# Reshaping a nanobody against a DUF2280 protein

A lysine on one of the target's helices offers a positive charge to an approaching binder. Around it lie an asparagine, an aspartate and a stretch of hydrophobic side chains. The target is a DUF2280 domain-containing protein from Sphingomonadaceae, and the binder is a 115-residue nanobody. All structures and binding effects here come from computation, not from the laboratory.

Target sequence: MAELSNDAKLAIVQGLARFSTPAEVVVMVKDEFGIETTVQQVRTYNPDHPKFEAGEKWRTIFQAVRKAYLEDISAIPIASQAFRLNALQKNYD

Starting nanobody: QVQLQESGGGLVQPGGSLRLSCAASGSISGISEMGWYRQPPGKQREWVATILRGGPTYYADSVKGRFAISRDNAKNTVYLQMNDLKPEDTAVYYCNAIKRGVQSWGQGTQVTVSS

Structure prediction before any mutation:
């Protein structure tokens, strides 16, 4: 297995925590670090995935980044956010 | 090359406090992260705390609320304030630094919590 650098691991965790898909993360890791990864490898850094094996450091960072991201989104002005959600709702049907 | 020097370990009673220091020197431009790990007797090295460039801090569950990591950027020194120490905190504590994904480690400092 190619050894992921600590910087690449951090980027993987941050991306997943902010709702990037594993496929998007694979592309980012290649572009930023020149490292070939797989969707399967990337998923091991997601604490919500059954195959999570990255360890307590990465779970802790994931959870903190996820919480901060969700708080940032909720701070978007209600009128603007409600406007976007309403537009999505109308396109649902 | 990043060189790390830990200090501040010692013997302390349960409930006591210690402050560890880790001074970084050498080629320190570009350090993205510093942190602390520990190796309890007969156990594997375990993560304790991390501080990222920019300031975010993270802690292992076993030390959350008792330990605080901080950084003095002018001195390129990271501190670990350890409060309410318990016998299970007994370990060799290692500082590490990450530069461009490459880890550098200190030599370690012994912390012993015993009555």
């Amino acid at each position: 297995m190619a050894e992921l650098s600590n910087d690449a691991k951090l980027a993987i965790v941050q991306g997943l925590a902010r709702f990037s898909t594993p496929a998007e993360v694979v592309v980012m890791v290649k572009d930023e670090f020149g490292i070939e990864t797989t969707v399967q490898q990337v998923r091991t850094y997601n604490p919500d995935h059954p195959k999570f094996e990255a360890g307590e450091k990465w779970r802790t960072i994931f959870q903190a980044v996820r919480k901060a991201y969700l708080e940032d989104i909720s701070a978007i002005p209600i009128a603007s956010q409600a406007f976007r959600l309403n537009a999505l709702q109308k396109n649902y049907d | 090359q990043v060189q790390l020097q830990e200090s501040g370990g010692g013997l302390v009673q349960p409930g006591g406090s210690l402050r560890l220091s880790c001074a970084a020197s050498g080629s320190i431009s570009g350090i993205s992260e510093m942190g602390w790990y520990r190796q309890p007797p007969g156990k594997q090295r375990e993560w304790v705390a991390t501080i990222l460039r920019g300031g975010p801090t993270y802690y292992a569950d076993s030390v959350k609320g008792r330990f605080a990591i901080s950084r003095d950027n002018a001195k390129n020194t990271v501190y670990l304030q350890m409060n309410d120490l318990k016998p299970e905190d007994t370990a060799v504590y290692y500082c590490n630094a990450i530069k461009r994904g490459v880890q550098s480690w200190g030599q370690g400092t012994q912390v012993t919590v015993s009555s």

Numbering runs sequentially along each chain, not by an antibody scheme. At the start, the binder's E33 forms a salt bridge with that lysine, the target's K57, while framework W47 rests against the target's E56, K57 and T60. Each design makes several replacements in the incumbent, the best binder so far.

## E33Q/Y59T/G101L

The binder with E33Q/Y59T/G101L should bind far less avidly than the incumbent. In CDR1, E33 bonds to the target's N6 as well as K57, and in CDR3, the G101 backbone bonds to the target's D7. Y59 only grazes the target. No reliable pose emerges, perhaps because glutamine lacks the charge and leucine restricts the loop.

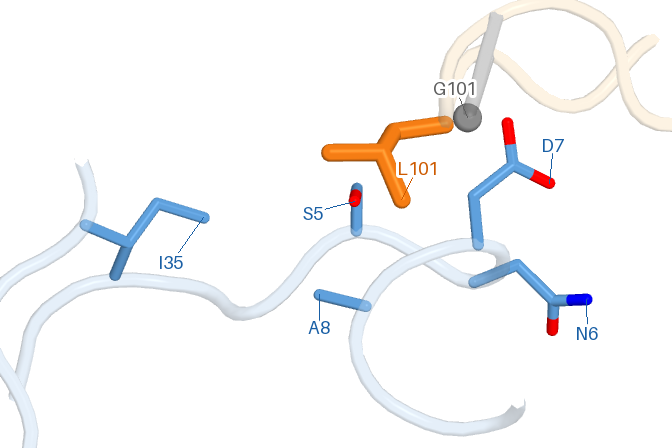
G101L overlaid on the earlier pose, with the old residue gray, the new one orange and target residues, including N6 and D7, blue. These views use one predicted model apiece and draw its polar contacts as dashes; a bond that most other predictions lack is treated as absent in the text.

## E33S/Y59H/I98Q

Incorporating E33S/Y59H/I98Q is predicted to reduce affinity sharply. Serine cannot form the salt bridge to the target's K57, and glutamine puts a polar group where I98 leans on the target's N6. With the pose uncertain, either could be responsible.

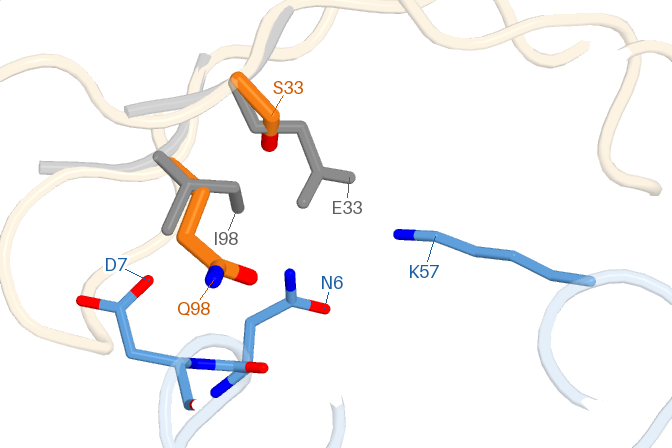
I98Q and E33S overlaid on the earlier pose near target N6, D7 and K57.

## Y58N/Y59S/G101H

Following Y58N/Y59S/G101H, modelled binding is greatly reduced. The ring of Y58, in CDR2, covers the target's T60, I61 and A64, which a small polar asparagine is unlikely to do. G101 changes too, and the binder finds no dependable position.

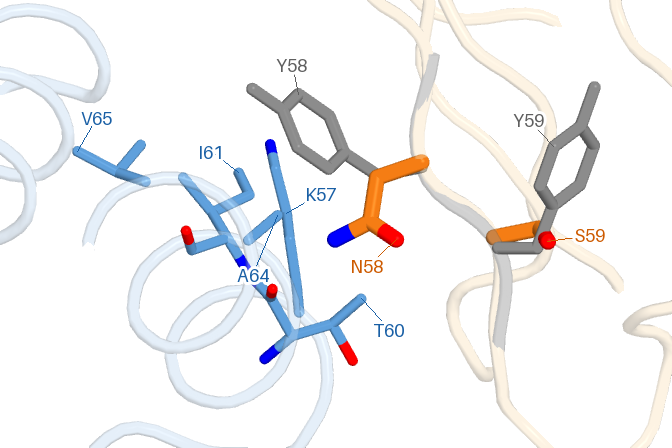
Y58N and Y59S overlaid on the earlier pose near target T60, I61 and A64.

## Y58I/I98N/G101P

Predicted binding after Y58I/I98N/G101P is far worse than the incumbent's, with no trustworthy pose. Isoleucine keeps position 58 hydrophobic but loses the flat ring, while asparagine makes 98 polar. Proline has no backbone NH, which may cost position 101 its bond to the target's D7.

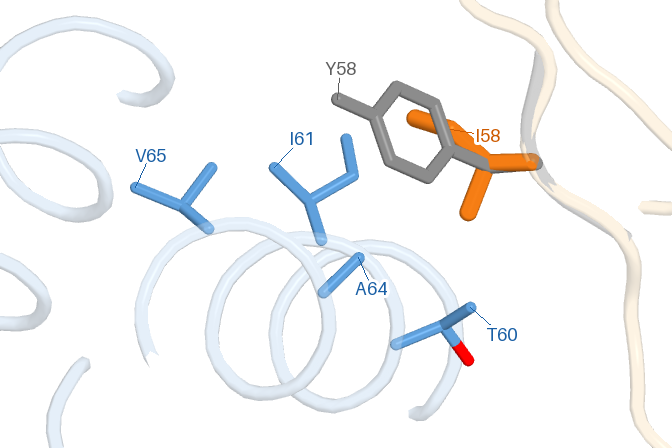
Y58I overlaid on the earlier pose near target T60, I61, A64 and V65.

## S32D/E33K/G101S

Computed binding under S32D/E33K/G101S is severely impaired. The binder's S32 hydrogen-bonds to the target's D7, and E33 pairs with the target's K57. Both replacements bring like charges together, a possible explanation, though the pose is too doubtful to confirm it.

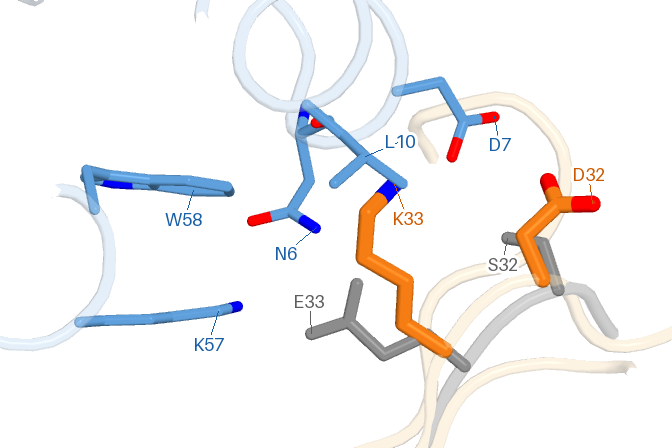
E33K and S32D overlaid on the earlier pose near target N6, D7 and K57.

## I98A/R100G

The binder with I98A/R100G should bind more avidly, and it becomes the incumbent. A98 still touches the target's N6, and G100 brushes the target's D7 as the arginine did. These contacts do not explain the gain, though smaller side chains may let CDR3 settle more easily.

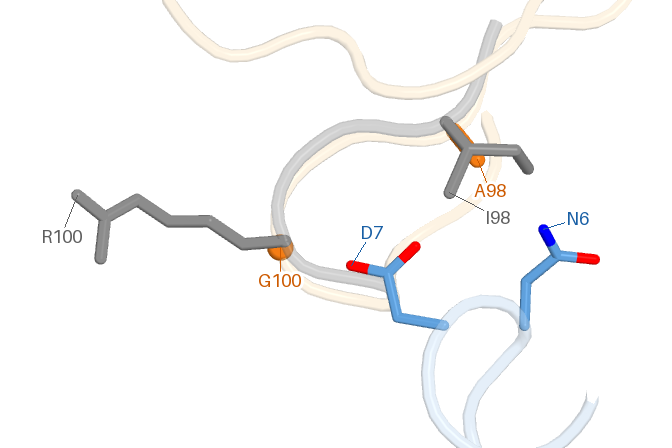
I98A and R100G beside target N6 and D7.

## S32T/L52I/Q103E

Incorporating S32T/L52I/Q103E is expected to boost affinity greatly, so all three carry forward. Q103 hardly meets the target's N6, whereas E103 lies against S5 and N6 and hydrogen-bonds to the N6 backbone and side chain. A carboxylate is a good acceptor for such NH groups. T32 trades a hydrogen bond with the target's D7 for packing, and I52 stays on the target's L10.

Elsewhere, the binder's Y37 gains hydrogen bonds to the target's N6 and K57, and its T50 meets K57. E103 is the likeliest contributor, but it is not tested alone.

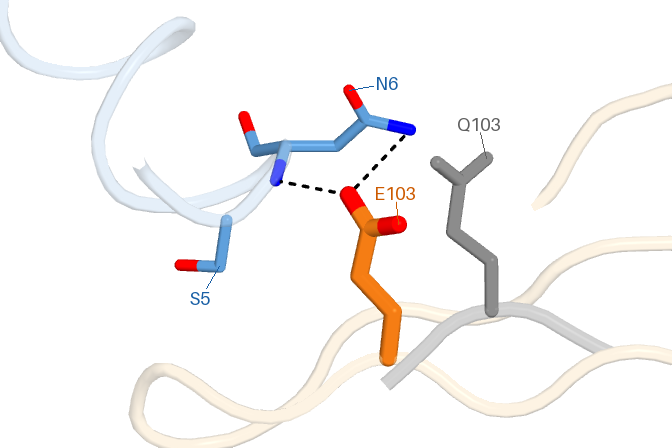
Q103E beside target S5 and N6.

## A98I/K99R/E103M

Following A98I/K99R/E103M, predicted binding falls steeply and the pose becomes uncertain. Methionine cannot reproduce E103's hydrogen bonds to the target's N6. Isoleucine adds bulk where A98 now fits against the target's N6 and D7, while K99 is peripheral.

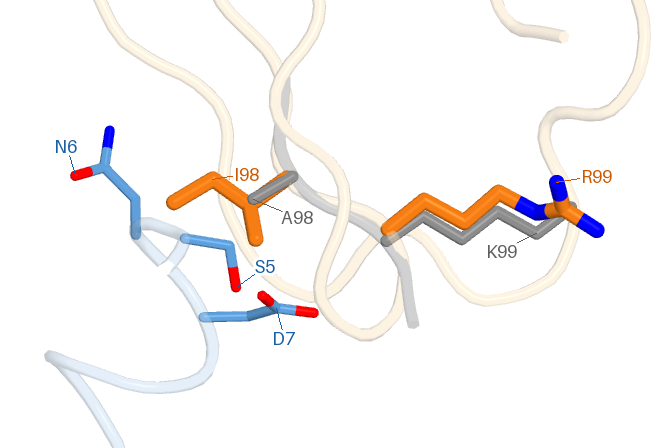
K99R and A98I overlaid on the earlier pose near target S5, N6 and D7.

## E33L/N96L/E103H

Modelled binding after E33L/N96L/E103H is much worse than the incumbent's. E33 loses its salt bridge to the target's K57, and N96 and E103 lose their bonds to the target's N6. The binder adopts a different pose, with L33 on the target's F19, L96 on I73, and H103 on I73 and I76. These hydrophobic contacts apparently make a poor substitute for the polar ones.

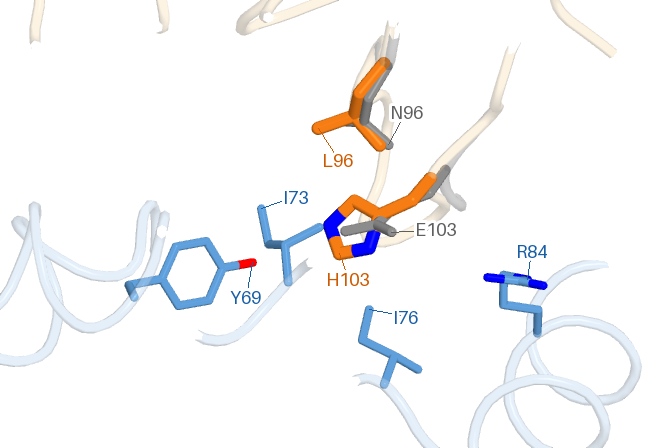
E103H and N96L near target I73 and I76, with the old binder overlaid on the new pose.

## G100S/V102F/E103P

Predicted binding under G100S/V102F/E103P is badly impaired, and no clear pose forms. In the incumbent, the G100 backbone bonds to the target's D7, and V102 skims the target's S5 and D7. Proline removes the carboxylate that holds the target's N6 and may also distort the loop.

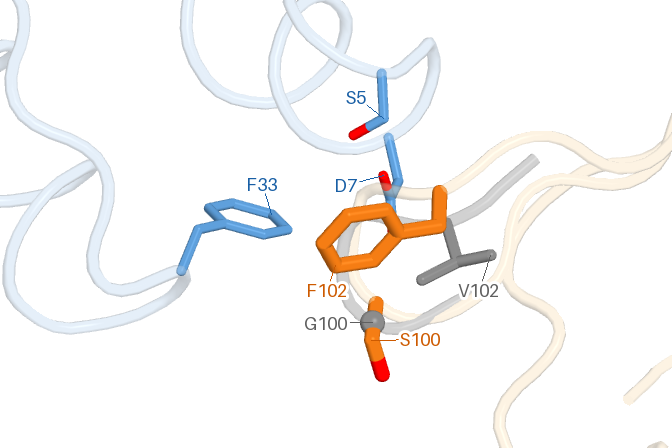
G100S and V102F overlaid on the earlier pose near target S5 and D7.

## Y58S/G100V/G101P

The binder with Y58S/G100V/G101P should bind far less avidly. Serine gives up the ring covering the target's I61 and A64, while valine and proline stiffen the glycine pair that bonds to the target's D7. The model cannot place this binder reliably, so the causes remain entangled.

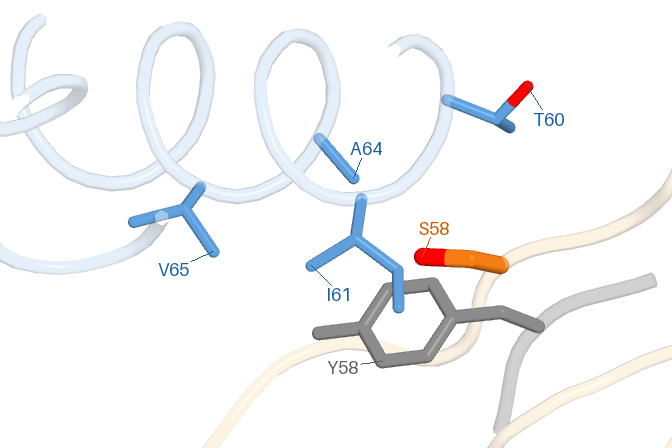
Y58S near target T60, I61, A64 and V65.

## T32E/M34S/I52V

Incorporating T32E/M34S/I52V is predicted to boost affinity, giving a new incumbent. V52 keeps contact with the target's L10, and E32 only skirts D7 and L10, where threonine pressed against D7. Position 34 has no lasting target contact either way. The binder's E33 gains packing against the target's N6 and L10, perhaps because the smaller valine leaves room.

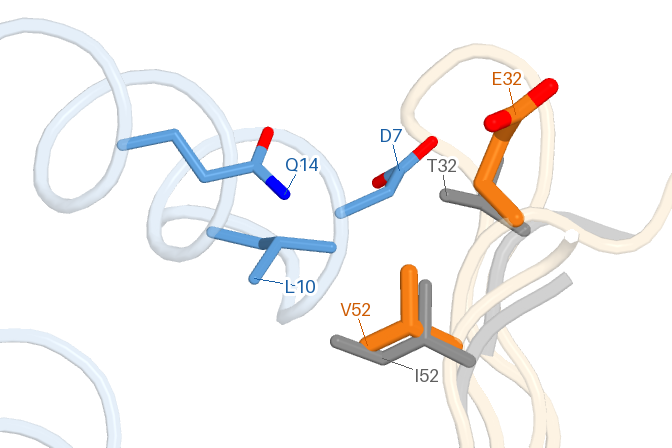
I52V and T32E beside target D7, L10 and Q14.

## K99E/G100A

Following K99E/G100A, computed binding is essentially unaltered, and the incumbent stays. Position 99 only grazes the target's D7 with either charge. A100 keeps the backbone bond to D7, so glycine appears not to be essential there.

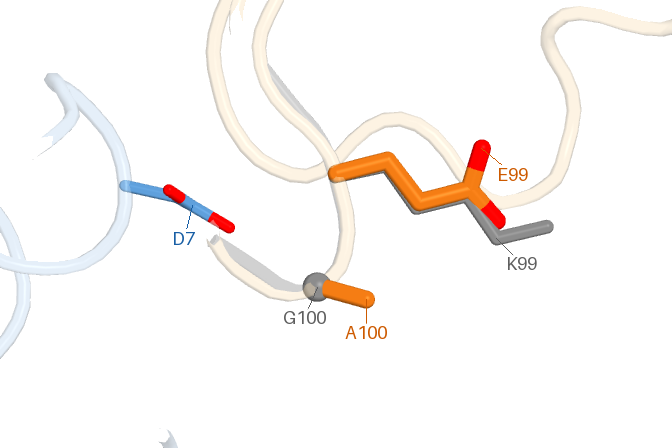
G100A and K99E beside target D7.

## E33R/G101F/E103L

Expected binding after E33R/G101F/E103L is far worse than the incumbent's. Arginine puts a positive charge opposite the target's K57, leucine cannot bond to N6 as E103 does, and phenylalanine may crowd the turn beside D7. No convincing pose results.

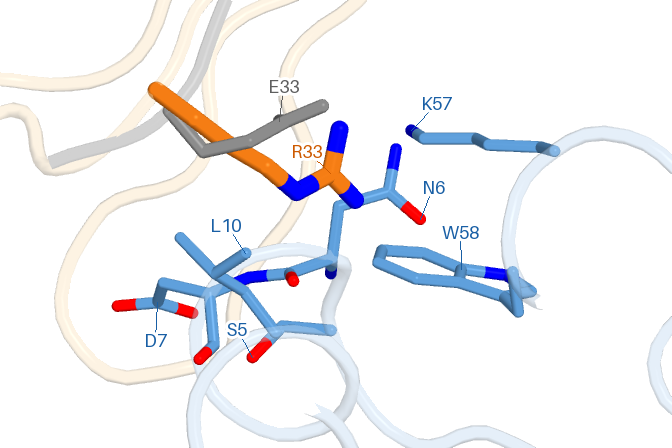
E33R overlaid on the earlier pose near target N6, L10 and K57.

## N96D/A98K/K99F

Modelled binding under N96D/A98K/K99F is strongly impaired. D96 bonds to the target's N6, which N96 now only brushes, and E33 gains bonds to N6 and D7. But K98 shifts from the target's N6 and D7 to S5, and F99 makes no steady contact. The binder's Y37 loses its bond to N6, and G100 and G101 lose theirs to D7. The long lysine may be displacing the loop.

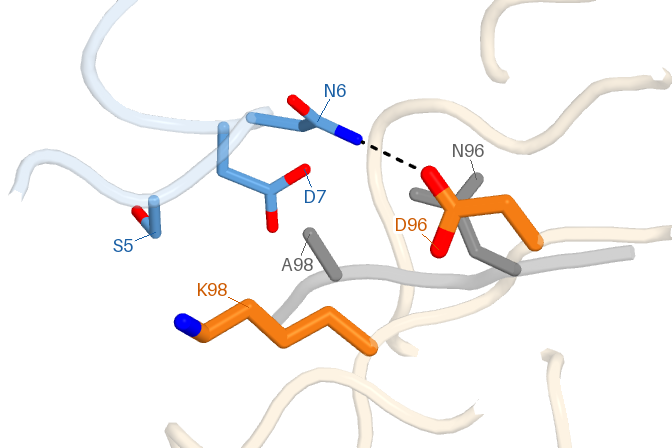
A98K and N96D beside target S5, N6 and D7.

## E33L/A98N

The binder with E33L/A98N should bind much less avidly. Leucine might suit the target's L10 but cannot pair with K57, and asparagine enlarges the side chain that fits against the target's N6 and D7. The pose is unresolved, and neither effect is isolated.

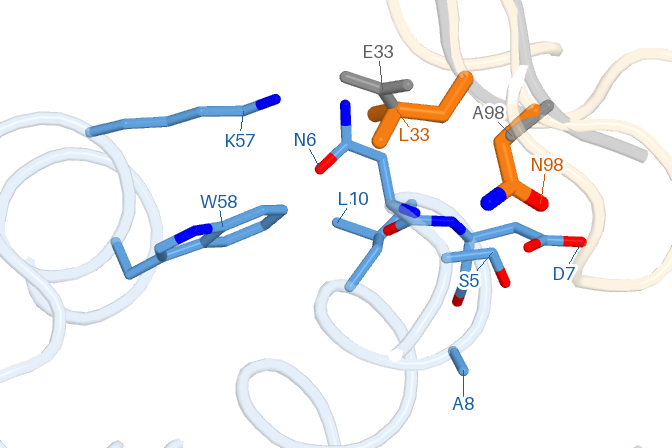
E33L and A98N overlaid on the earlier pose near target N6, D7, L10 and K57.

## A98I/K99R

Incorporating A98I/K99R is predicted to reduce affinity sharply, even with E103 intact. I98 touches the target's N6 but not D7, and R99 has no lasting contact. The binder's E33 swaps its packing on the target's N6 and L10 for a hydrogen bond to N6, Y37 loses its N6 bond, and E32 sits close to the like-charged D7. Since position 99 tolerated glutamate, bulk at 98 is the likelier cause.

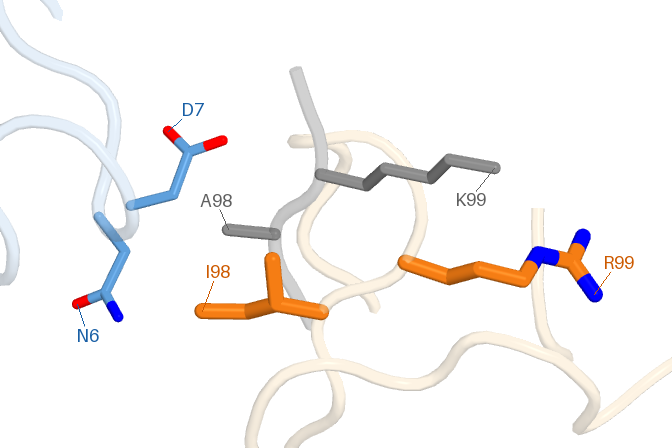
A98I and K99R beside target N6 and D7.

## E33Y/T50D/G100Y

Following E33Y/T50D/G100Y, predicted binding is greatly reduced, with no credible pose. Aspartate replaces the threonine resting on the target's K57, but evidently does not rescue a design lacking E33. The tyrosines may also be too large for the space around the target's N6 and D7.

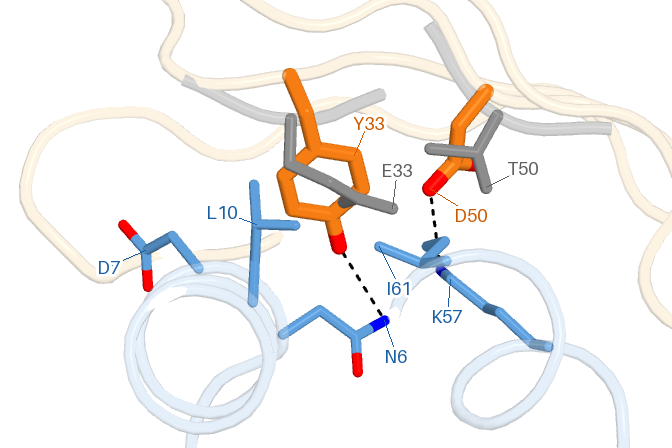
E33Y and T50D overlaid on the earlier pose near target N6, L10 and K57.

## What the target wants

The best design overall comes from T32E/M34S/I52V and differs from the start by S32E/M34S/L52V/I98A/R100G/Q103E. It is predicted to bind far better than the starting nanobody, with a confidently modelled interface.

Final nanobody: QVQLQESGGGLVQPGGSLRLSCAASGSISGIEESGWYRQPPGKQREWVATIVRGGPTYYADSVKGRFAISRDNAKNTVYLQMNDLKPEDTAVYYCNAAKGGVESWGQGTQVTVSS

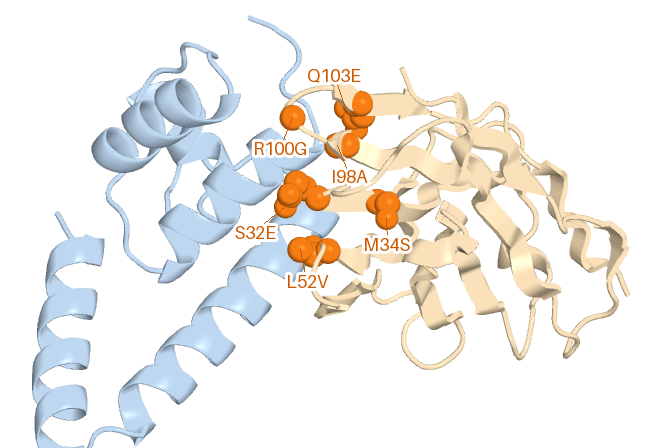
The final complex, with the target pale blue, the binder pale orange and side chains that differ from the start as orange spheres.

The predictions favor a polar network around the target's N6 and K57: glutamate at binder position 33 for K57, glutamate at 103 for N6, and Y37 bonding to both. They also favor small CDR3 residues, with alanine at 98, glycine or alanine at 100 and glycine at 101, where the backbone can reach the target's D7.

Packing completes the interface. The binder's W47 and T50 lie against the target's K57, a compact aliphatic residue at 52 meets L10, and the Y58 ring covers I61 and A64.

The changes to avoid are losing either glutamate, enlarging position 98, replacing G101 and removing the ring at 58. Each appears only alongside other replacements, so these are patterns in the predictions, and the individual effects remain untested.